The target is a dodecin domain-containing protein from Bacteria.

Target sequence: MPVERVTRVKGSSPISFQDALEEGLNRANKTLRGITQMDVLTQKARVQQGQIKEYVVEVDITFILEE

Starting design, an antibody Fv with heavy chain (H:) and light chain (L:), each numbered sequentially from its first residue: VH: QVQLQQPGAEVVKPGASVRLSCKASGYDFALVNMNWVKQRPGQGLEWIGNIYPKTGKTNHNEKFKSKATLTADTSSSTAYMQLSSLTSDDSAVYYCARSSVSSRLLVYWGQGTTLTVSS VL: DVQMTQSPASLSVSVGETVTITCRASENIKKNLAWYQQKQGKSPQLLVYAASQLVAGVPSRFSGSGSGTQYSLKINSLQSEDFGSYYCQHVFKYPLTFGSGTKLEIK

The structures here are models, and every effect on binding is a prediction scored from those modelled interfaces, not a laboratory measurement.

## Variant 1: H:Tyr108→Glu with L:Tyr49→Arg

Set against the starting design, which is the first working design, the H:Tyr108→Glu, L:Tyr49→Arg variant is predicted to be a weaker binder of the target. H:Tyr108, in CDR-H3, only grazes the target's Pro14 and Glu23. L:Tyr49, a framework residue, does more: its side chain hydrogen-bonds to the backbone of the target's Ile15 and rests against that residue. Neither new side chain is placed confidently, so their contacts can't be read. One plausible problem is charge, since H:Glu108 brings a second negative group near the target's Glu23. Both replacements are dropped.

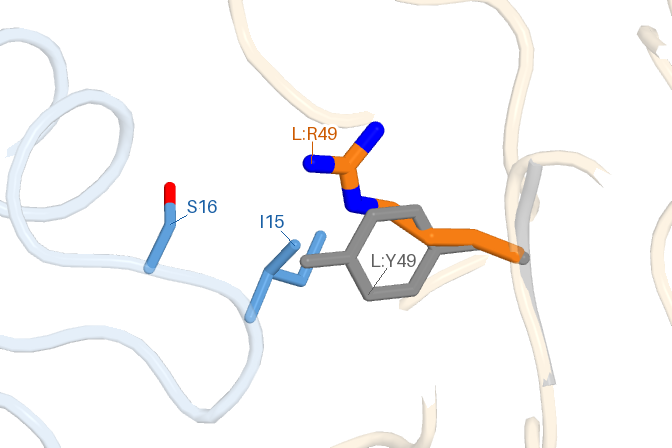
L:Tyr49→Arg near the target's Ile15 and Ser16, with the old side chain in gray, the new one in orange and target residues in blue; the variant is laid onto the earlier design's pose. Here and below, any dashes link polar atoms that lie close in one sampled model; the description keeps to bonds found in a majority of the models.

## Variant 2: L:Val55→His with L:Ala56→Leu

Predicted affinity for L:Val55→His plus L:Ala56→Leu: down, and by a wide margin. Both positions are in CDR-L2. In the working design L:Val55 sits against the target's Pro14. L:Ala56 pairs backbone to backbone with Pro14 and also touches the target's Ile52 and Lys53. The model gives no reliable placement for either new residue. Size may matter here, because leucine is much bulkier than the alanine it replaces in a closely packed spot. The working design stays unchanged.

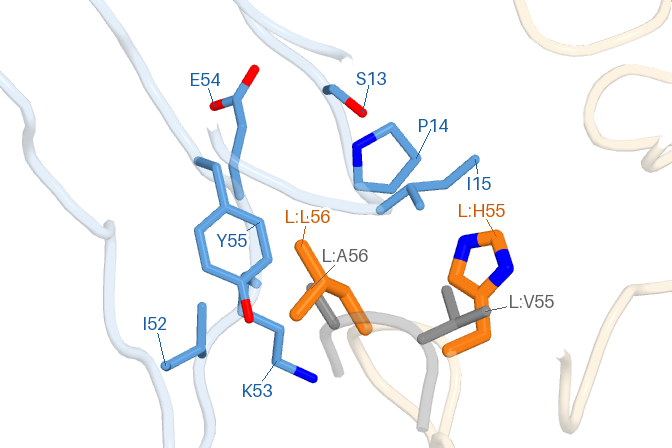
L:Val55→His and L:Ala56→Leu, drawn with target residues including Pro14, Ile15, Ile52 and Lys53.

## Variant 3: H:Arg98→His with H:Ser102→Arg

Here's what H:Arg98→His and H:Ser102→Arg do to this binder, by prediction: they lower its affinity. Both residues belong to CDR-H3. H:Arg98 forms a salt bridge with the target's Glu23, and H:Ser102 hydrogen-bonds to the target's Asp19. The replacements have no dependable modelled position. Histidine is only partly charged near neutral pH, so it may be a poorer partner for Glu23 than arginine. What H:Arg102 contributes can't be separated out. Neither replacement is kept.

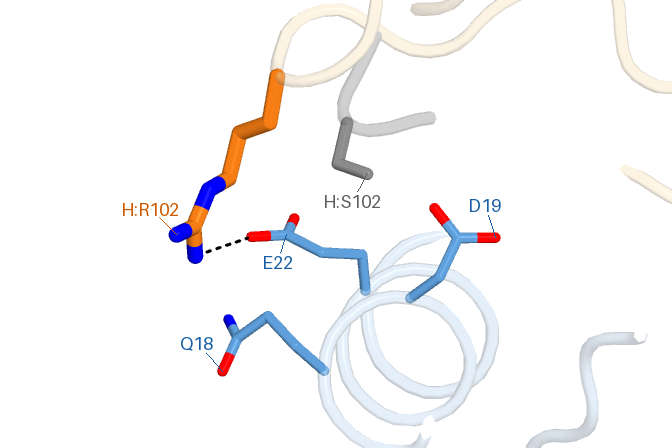
H:Ser102→Arg, drawn with the target's Gln18, Asp19 and Glu22.

## Variant 4: H:Arg98→Gly with L:Val55→Leu

Relative to the working design, H:Arg98→Gly and L:Val55→Leu are expected to make the interaction with the target much weaker. Glycine has no side chain, so the salt bridge from H:Arg98 to the target's Glu23 can't form, which may account for part of the drop. L:Val55→Leu is a milder change: one hydrophobic side chain gives way to a slightly larger one beside the target's Pro14. The new contacts are too uncertain to interpret, and the two effects remain entangled. The working design is still the starting one.

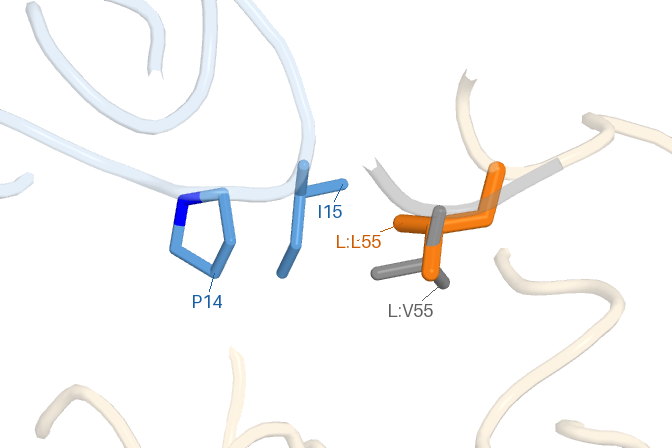
L:Val55→Leu, drawn with the target's Pro14 and Ile15.

## Variant 5: H:Asp28→Glu with H:Arg98→Tyr

Following H:Asp28→Glu and H:Arg98→Tyr, binding to the target is predicted to be reduced. H:Asp28, in CDR-H1, makes a hydrogen bond to the target's Asn26 through its own backbone and lies against Asn26 and Lys30. Glutamate keeps the negative charge but is longer. Tyrosine at H:98 is neutral, so it can't replace the salt bridge to the target's Glu23, a likely cost. Neither replacement settles into a trustworthy pose, and neither is carried forward.

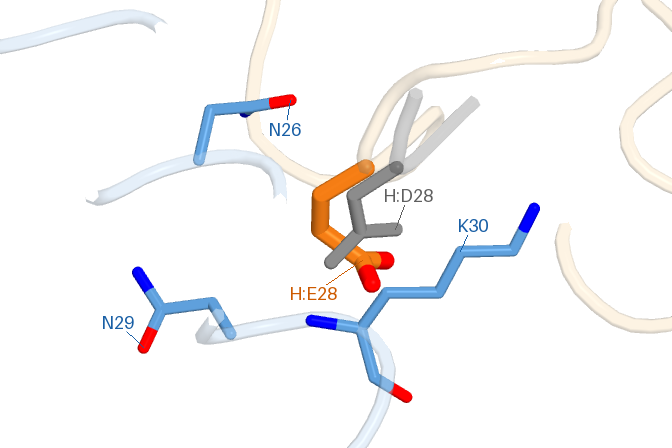
H:Asp28→Glu, drawn with the target's Asn26, Asn29 and Lys30.

## Variant 6: H:Gly26→Pro with H:Asp28→Asn

The affinity of the H:Gly26→Pro, H:Asp28→Asn variant probably rises above that of the working design. Both positions are in CDR-H1. H:Gly26 merely brushes the target's Arg27, whereas H:Pro26 makes backbone hydrogen bonds to Arg27 and Lys30. H:Asn28 keeps what H:Asp28 had: the backbone hydrogen bond to Asn26 and the packing against Asn26 and Lys30. The new backbone bonds may explain the gain, though the pair was only tested together. Both replacements join the working design.

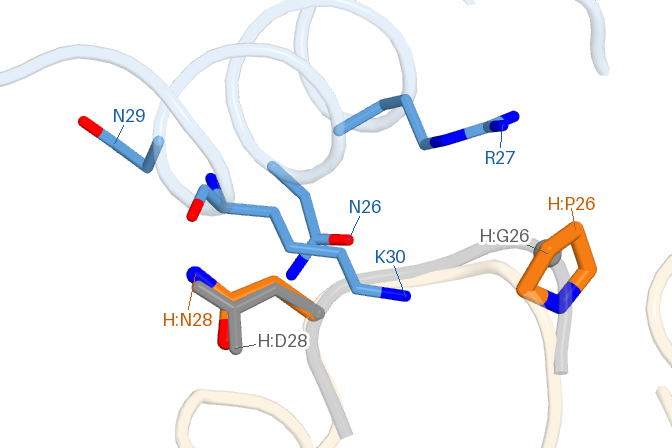
H:Gly26→Pro and H:Asp28→Asn, drawn with the target's Asn26, Arg27, Asn29 and Lys30.

## Variant 7: H:Ser100→Ile with H:Ser102→Lys

Set against the working design, the H:Ser100→Ile, H:Ser102→Lys variant is predicted to be a stronger binder of the target. In CDR-H3, H:Ser100 makes only slight contact with the target, while H:Ile100 packs against its Ile15 and Asp19. H:Lys102 gives up the hydrogen bonds that H:Ser102 made to Asp19 but still lies along Glu22. Elsewhere, L:Val55 now reaches the target's Ile15. A positive charge beside acidic Glu22 is a reasonable explanation, but the credit can't be divided. Both replacements are carried forward.

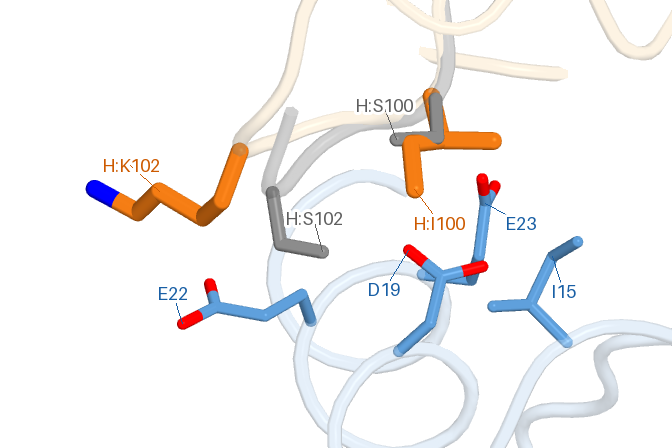
H:Ser100→Ile and H:Ser102→Lys, drawn with the target's Ile15, Asp19, Glu22 and Glu23.

## Variant 8: L:Val55→Arg with L:Ala56→Leu

Predicted affinity for L:Val55→Arg plus L:Ala56→Leu: sharply down. L:Val55 now lies against the target's Pro14 and Ile15. L:Ala56 holds its backbone pairing with Pro14 and touches Pro14, Ile52, Lys53 and Tyr55. Neither replacement can be positioned with confidence. Arginine puts a charge where a small hydrophobic group met Pro14 and Ile15, a probable mismatch, and leucine again adds bulk at L:56. The working design keeps L:Val55 and L:Ala56.

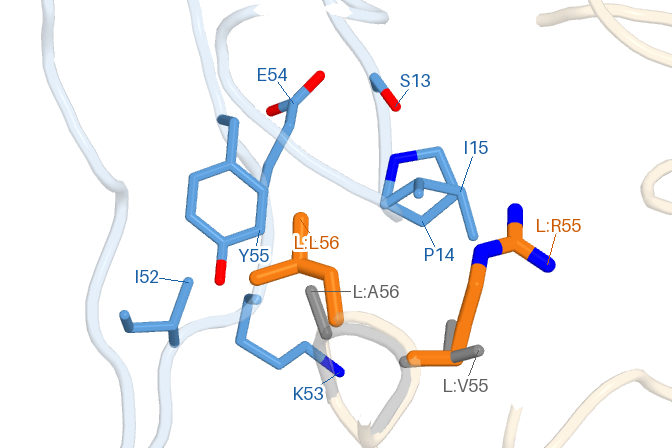
L:Val55→Arg and L:Ala56→Leu, laid onto the earlier design's pose and drawn with target residues including Pro14, Ile15, Ile52 and Tyr55.

## Variant 9: H:Pro26→Phe with H:Arg98→Tyr

Here's what H:Pro26→Phe and H:Arg98→Tyr are predicted to do to this binder: they lower its affinity strongly. H:Pro26 supplies backbone hydrogen bonds to the target's Arg27 and Lys30 and packs against Arg27. H:Arg98 still holds its salt bridge to Glu23. With both replaced, the modelled contacts become unreliable. Loss of the positive charge at H:98 is a likely contributor, but the share due to H:Phe26 is unknown. Both replacements are discarded.

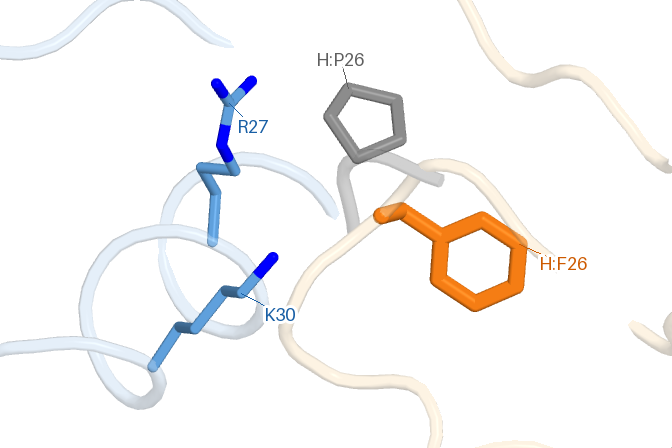
H:Pro26→Phe, laid onto the earlier design's pose and drawn with the target's Arg27 and Lys30.

## Variant 10: H:Tyr27→Ile with L:Tyr49→Val

Relative to the working design, H:Tyr27→Ile and L:Tyr49→Val are predicted to make the interaction with the target much weaker. H:Tyr27, in CDR-H1, has only light contact with the target's Asn26, Arg27 and Lys30. L:Tyr49 has the closer role, with a side-chain hydrogen bond to the backbone of Ile15 and packing against it. Neither new residue has a clear pose. Valine lacks an aromatic ring to cover Ile15, which may be part of the trouble. The working design is unchanged.

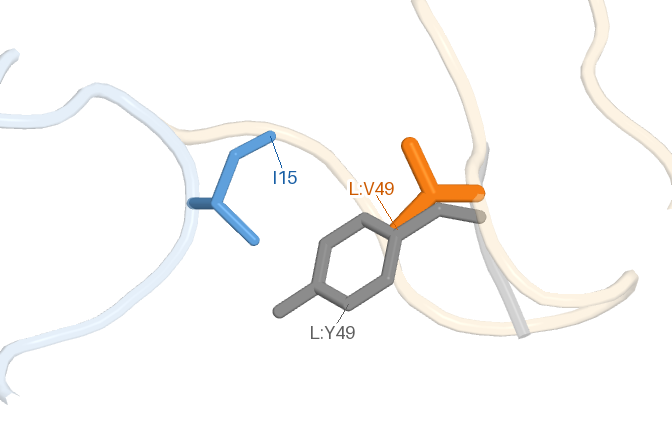
L:Tyr49→Val, drawn with the target's Ile15.

## Variant 11: L:Tyr49→Phe with L:Ala56→Val

Following L:Tyr49→Phe and L:Ala56→Val, binding to the target is predicted to be greatly reduced. L:Phe49 still packs on the target's Ile15 but loses the side-chain hydrogen bond to its backbone. L:Val56 retains every contact of L:Ala56, including the backbone pairing with Pro14. So small a change in contacts doesn't readily explain so large a drop. Valine's extra bulk may strain the tight fit at L:56, though the contacts don't show it. Neither replacement is adopted.

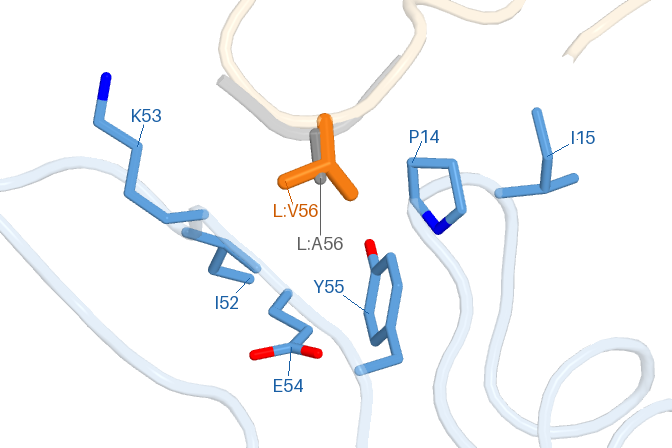
L:Ala56→Val, drawn with target residues including Pro14, Ile52, Lys53 and Tyr55.

## Variant 12: L:Tyr49→Trp with L:Val91→Ile

The affinity of the L:Tyr49→Trp, L:Val91→Ile variant probably rises above that of the working design. L:Trp49 gives up the hydrogen bond to the backbone of the target's Ile15 but still packs on that residue. L:91, in CDR-L3, has no steady contact with the target before or after. Tryptophan's larger aromatic surface may suit hydrophobic Ile15 well enough to outweigh the lost bond, although L:Ile91 could also contribute indirectly. Both replacements enter the working design.

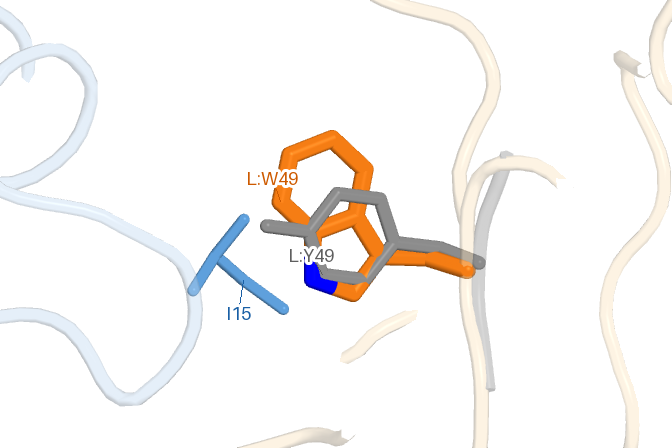
L:Tyr49→Trp, drawn with the target's Ile15.

## Variant 13: H:Tyr27→Phe with H:Asn28→Trp

Set against the working design, the H:Tyr27→Phe, H:Asn28→Trp variant is predicted to be a far weaker binder of the target. H:Trp28 keeps the backbone hydrogen bond to the target's Asn26 and even adds contact with Asn29. H:Phe27 touches the target as lightly as before. The losses lie nearby: H:Pro26 drops its hydrogen bond to Lys30, and H:Val101 no longer packs on Glu23. Tryptophan's bulk may be pushing its neighbours out of place. The working design retains H:Tyr27 and H:Asn28.

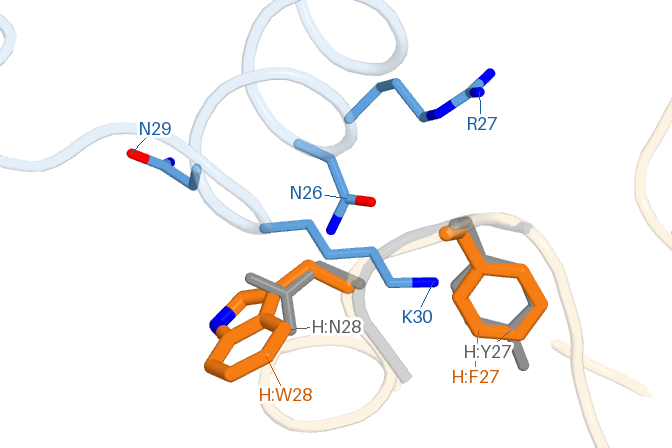
H:Tyr27→Phe and H:Asn28→Trp, drawn with the target's Asn26, Arg27, Asn29 and Lys30.

## Variant 14: H:Asn28→Thr with H:Ile100→Tyr

Predicted affinity for H:Asn28→Thr plus H:Ile100→Tyr: down by a large amount. H:Asn28 bonds through its backbone to the target's Asn26 and packs on Asn26 and Lys30, while H:Ile100 lies against Asp19. Both substitutes are modelled too loosely for their contacts to be trusted, so the contacts offer no explanation, and nothing shows which replacement does more harm. Neither is kept.

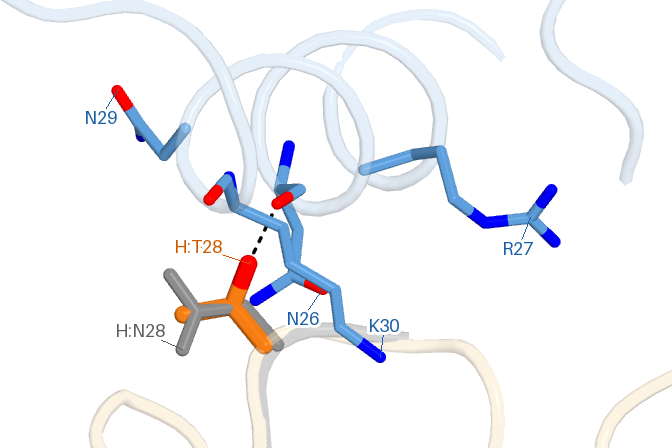
H:Asn28→Thr, drawn with the target's Asn26, Arg27, Asn29 and Lys30.

## Variant 15: H:Ile100→His with L:Ala56→Phe

Here's what H:Ile100→His and L:Ala56→Phe are predicted to do to this binder: they lower its affinity severely. H:Ile100 packs on the target's Asp19. L:Ala56 pairs by backbone with Pro14 and nestles among Pro14, Ile52, Lys53 and Tyr55. The replacements have no well-defined placement. Phenylalanine is far larger than alanine, so crowding at L:56 is a fair guess, with H:His100 an unresolved second factor. The working design stands.

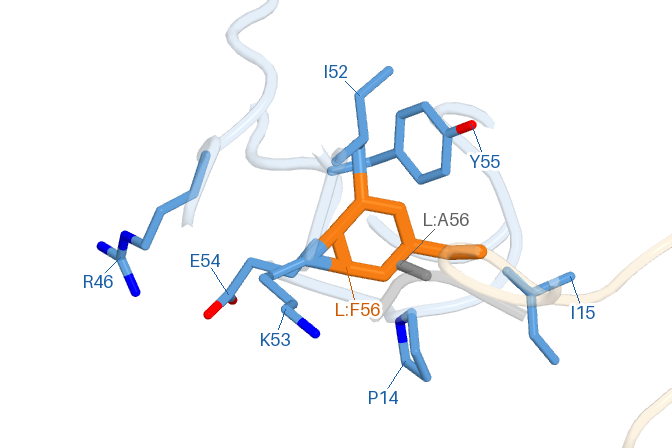
L:Ala56→Phe, drawn with target residues including Pro14, Arg46, Ile52 and Tyr55.

## Variant 16: H:Tyr27→Phe with H:Tyr108→Trp

Relative to the working design, H:Tyr27→Phe and H:Tyr108→Trp are predicted to make the interaction with the target weaker. H:Phe27 keeps the same faint contacts with the target's Asn26, Arg27 and Lys30. H:Trp108 packs on Pro14, where H:Tyr108 had only a passing touch, but no longer reaches Glu23. On contacts alone this looks close to neutral or even favorable, so they don't explain the decline. Both tyrosines remain.

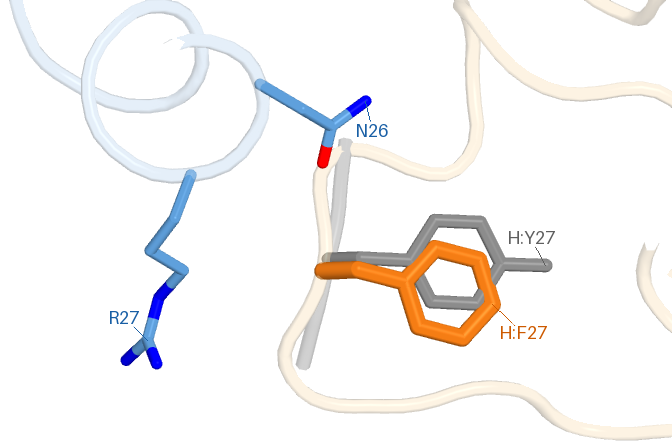
H:Tyr27→Phe, drawn with the target's Asn26 and Arg27.

## Variant 17: H:Lys102→Ser with L:Trp49→Tyr

Following H:Lys102→Ser and L:Trp49→Tyr, binding to the target is predicted to be reduced. Each replacement restores the starting residue. H:Ser102 has only slight contact with the target's Asp19 and Glu22, where H:Lys102 packed on Glu22. L:Tyr49 regains the hydrogen bond to the backbone of Ile15 and still packs there. Losing the positive charge beside Glu22 may be the cost, but the two reversals aren't separated. The working design keeps H:Lys102 and L:Trp49.

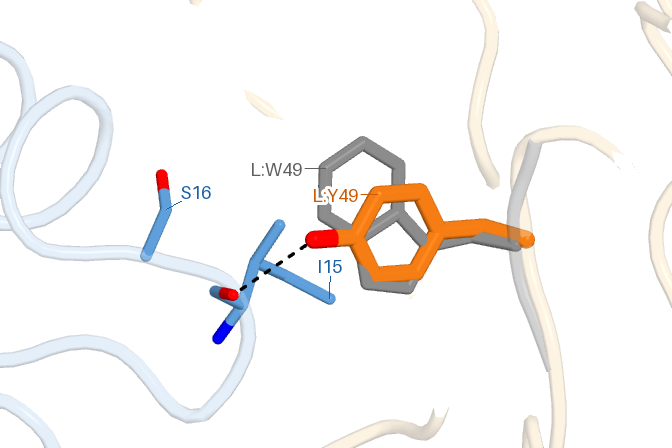
L:Trp49→Tyr, drawn with the target's Ile15 and Ser16.

## The final design

The overall best is the working design from variant 12. It carries H:Gly26→Pro, H:Asp28→Asn, H:Ser100→Ile, H:Ser102→Lys, L:Tyr49→Trp and L:Val91→Ile, and is predicted to bind far more strongly than the starting design. Confidence in its modelled interface is moderate.

Final design: VH: QVQLQQPGAEVVKPGASVRLSCKASPYNFALVNMNWVKQRPGQGLEWIGNIYPKTGKTNHNEKFKSKATLTADTSSSTAYMQLSSLTSDDSAVYYCARSIVKSRLLVYWGQGTTLTVSS VL: DVQMTQSPASLSVSVGETVTITCRASENIKKNLAWYQQKQGKSPQLLVWAASQLVAGVPSRFSGSGSGTQYSLKINSLQSEDFGSYYCQHIFKYPLTFGSGTKLEIK

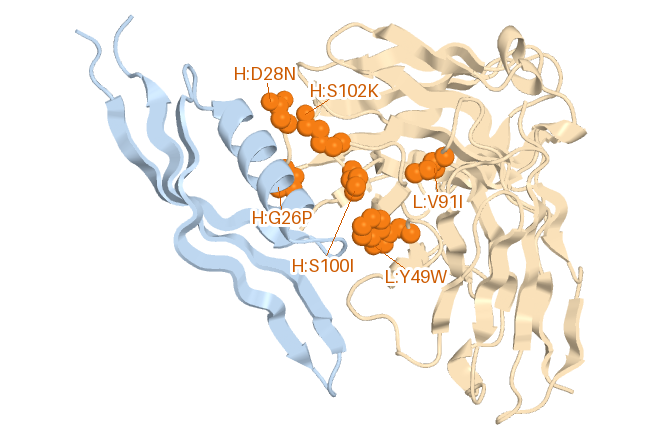
The whole final complex, with the target in pale blue, the binder in pale orange and the side chains that differ from the start as orange spheres.

## What this target wants from a binder

The predictions favor a positive charge facing the target's acidic helix. H:Arg98, paired with Glu23, is the clearest case: histidine, glycine and tyrosine all accompany weaker predicted binding, though always alongside another replacement. Lysine at H:102, next to Glu22, also looks favorable, but arginine there was tried only while H:Arg98 was missing.

Around the target's Pro14 and Ile15, the predictions favor compact, hydrophobic contact. L:Ala56 should stay small, since leucine, valine and phenylalanine all coincide with large predicted losses. L:Val55 is best left alone, with histidine, arginine and leucine all appearing in poor variants. At L:49 a broad aromatic ring seems to serve best. Tryptophan does well without tyrosine's hydrogen bond, while arginine and valine belong to weaker variants. Phenylalanine does too, but it arrived with a change at L:56.

In CDR-H1, proline at H:26 and asparagine at H:28 form a favorable pair that lies along the target's Asn26, Arg27 and Lys30. Tryptophan and threonine at H:28 look like poor choices. H:Ile100 is preferred over tyrosine or histidine in the combinations tried, and H:Tyr27 and H:Tyr108 are safer kept, even though their contacts are slight and don't show why.

Above all, avoid bulk at L:56 and loss of charge at H:98. Extra contact isn't a reliable guide either: H:Trp28 and H:Trp108 both gain some, yet their variants are predicted to bind less well.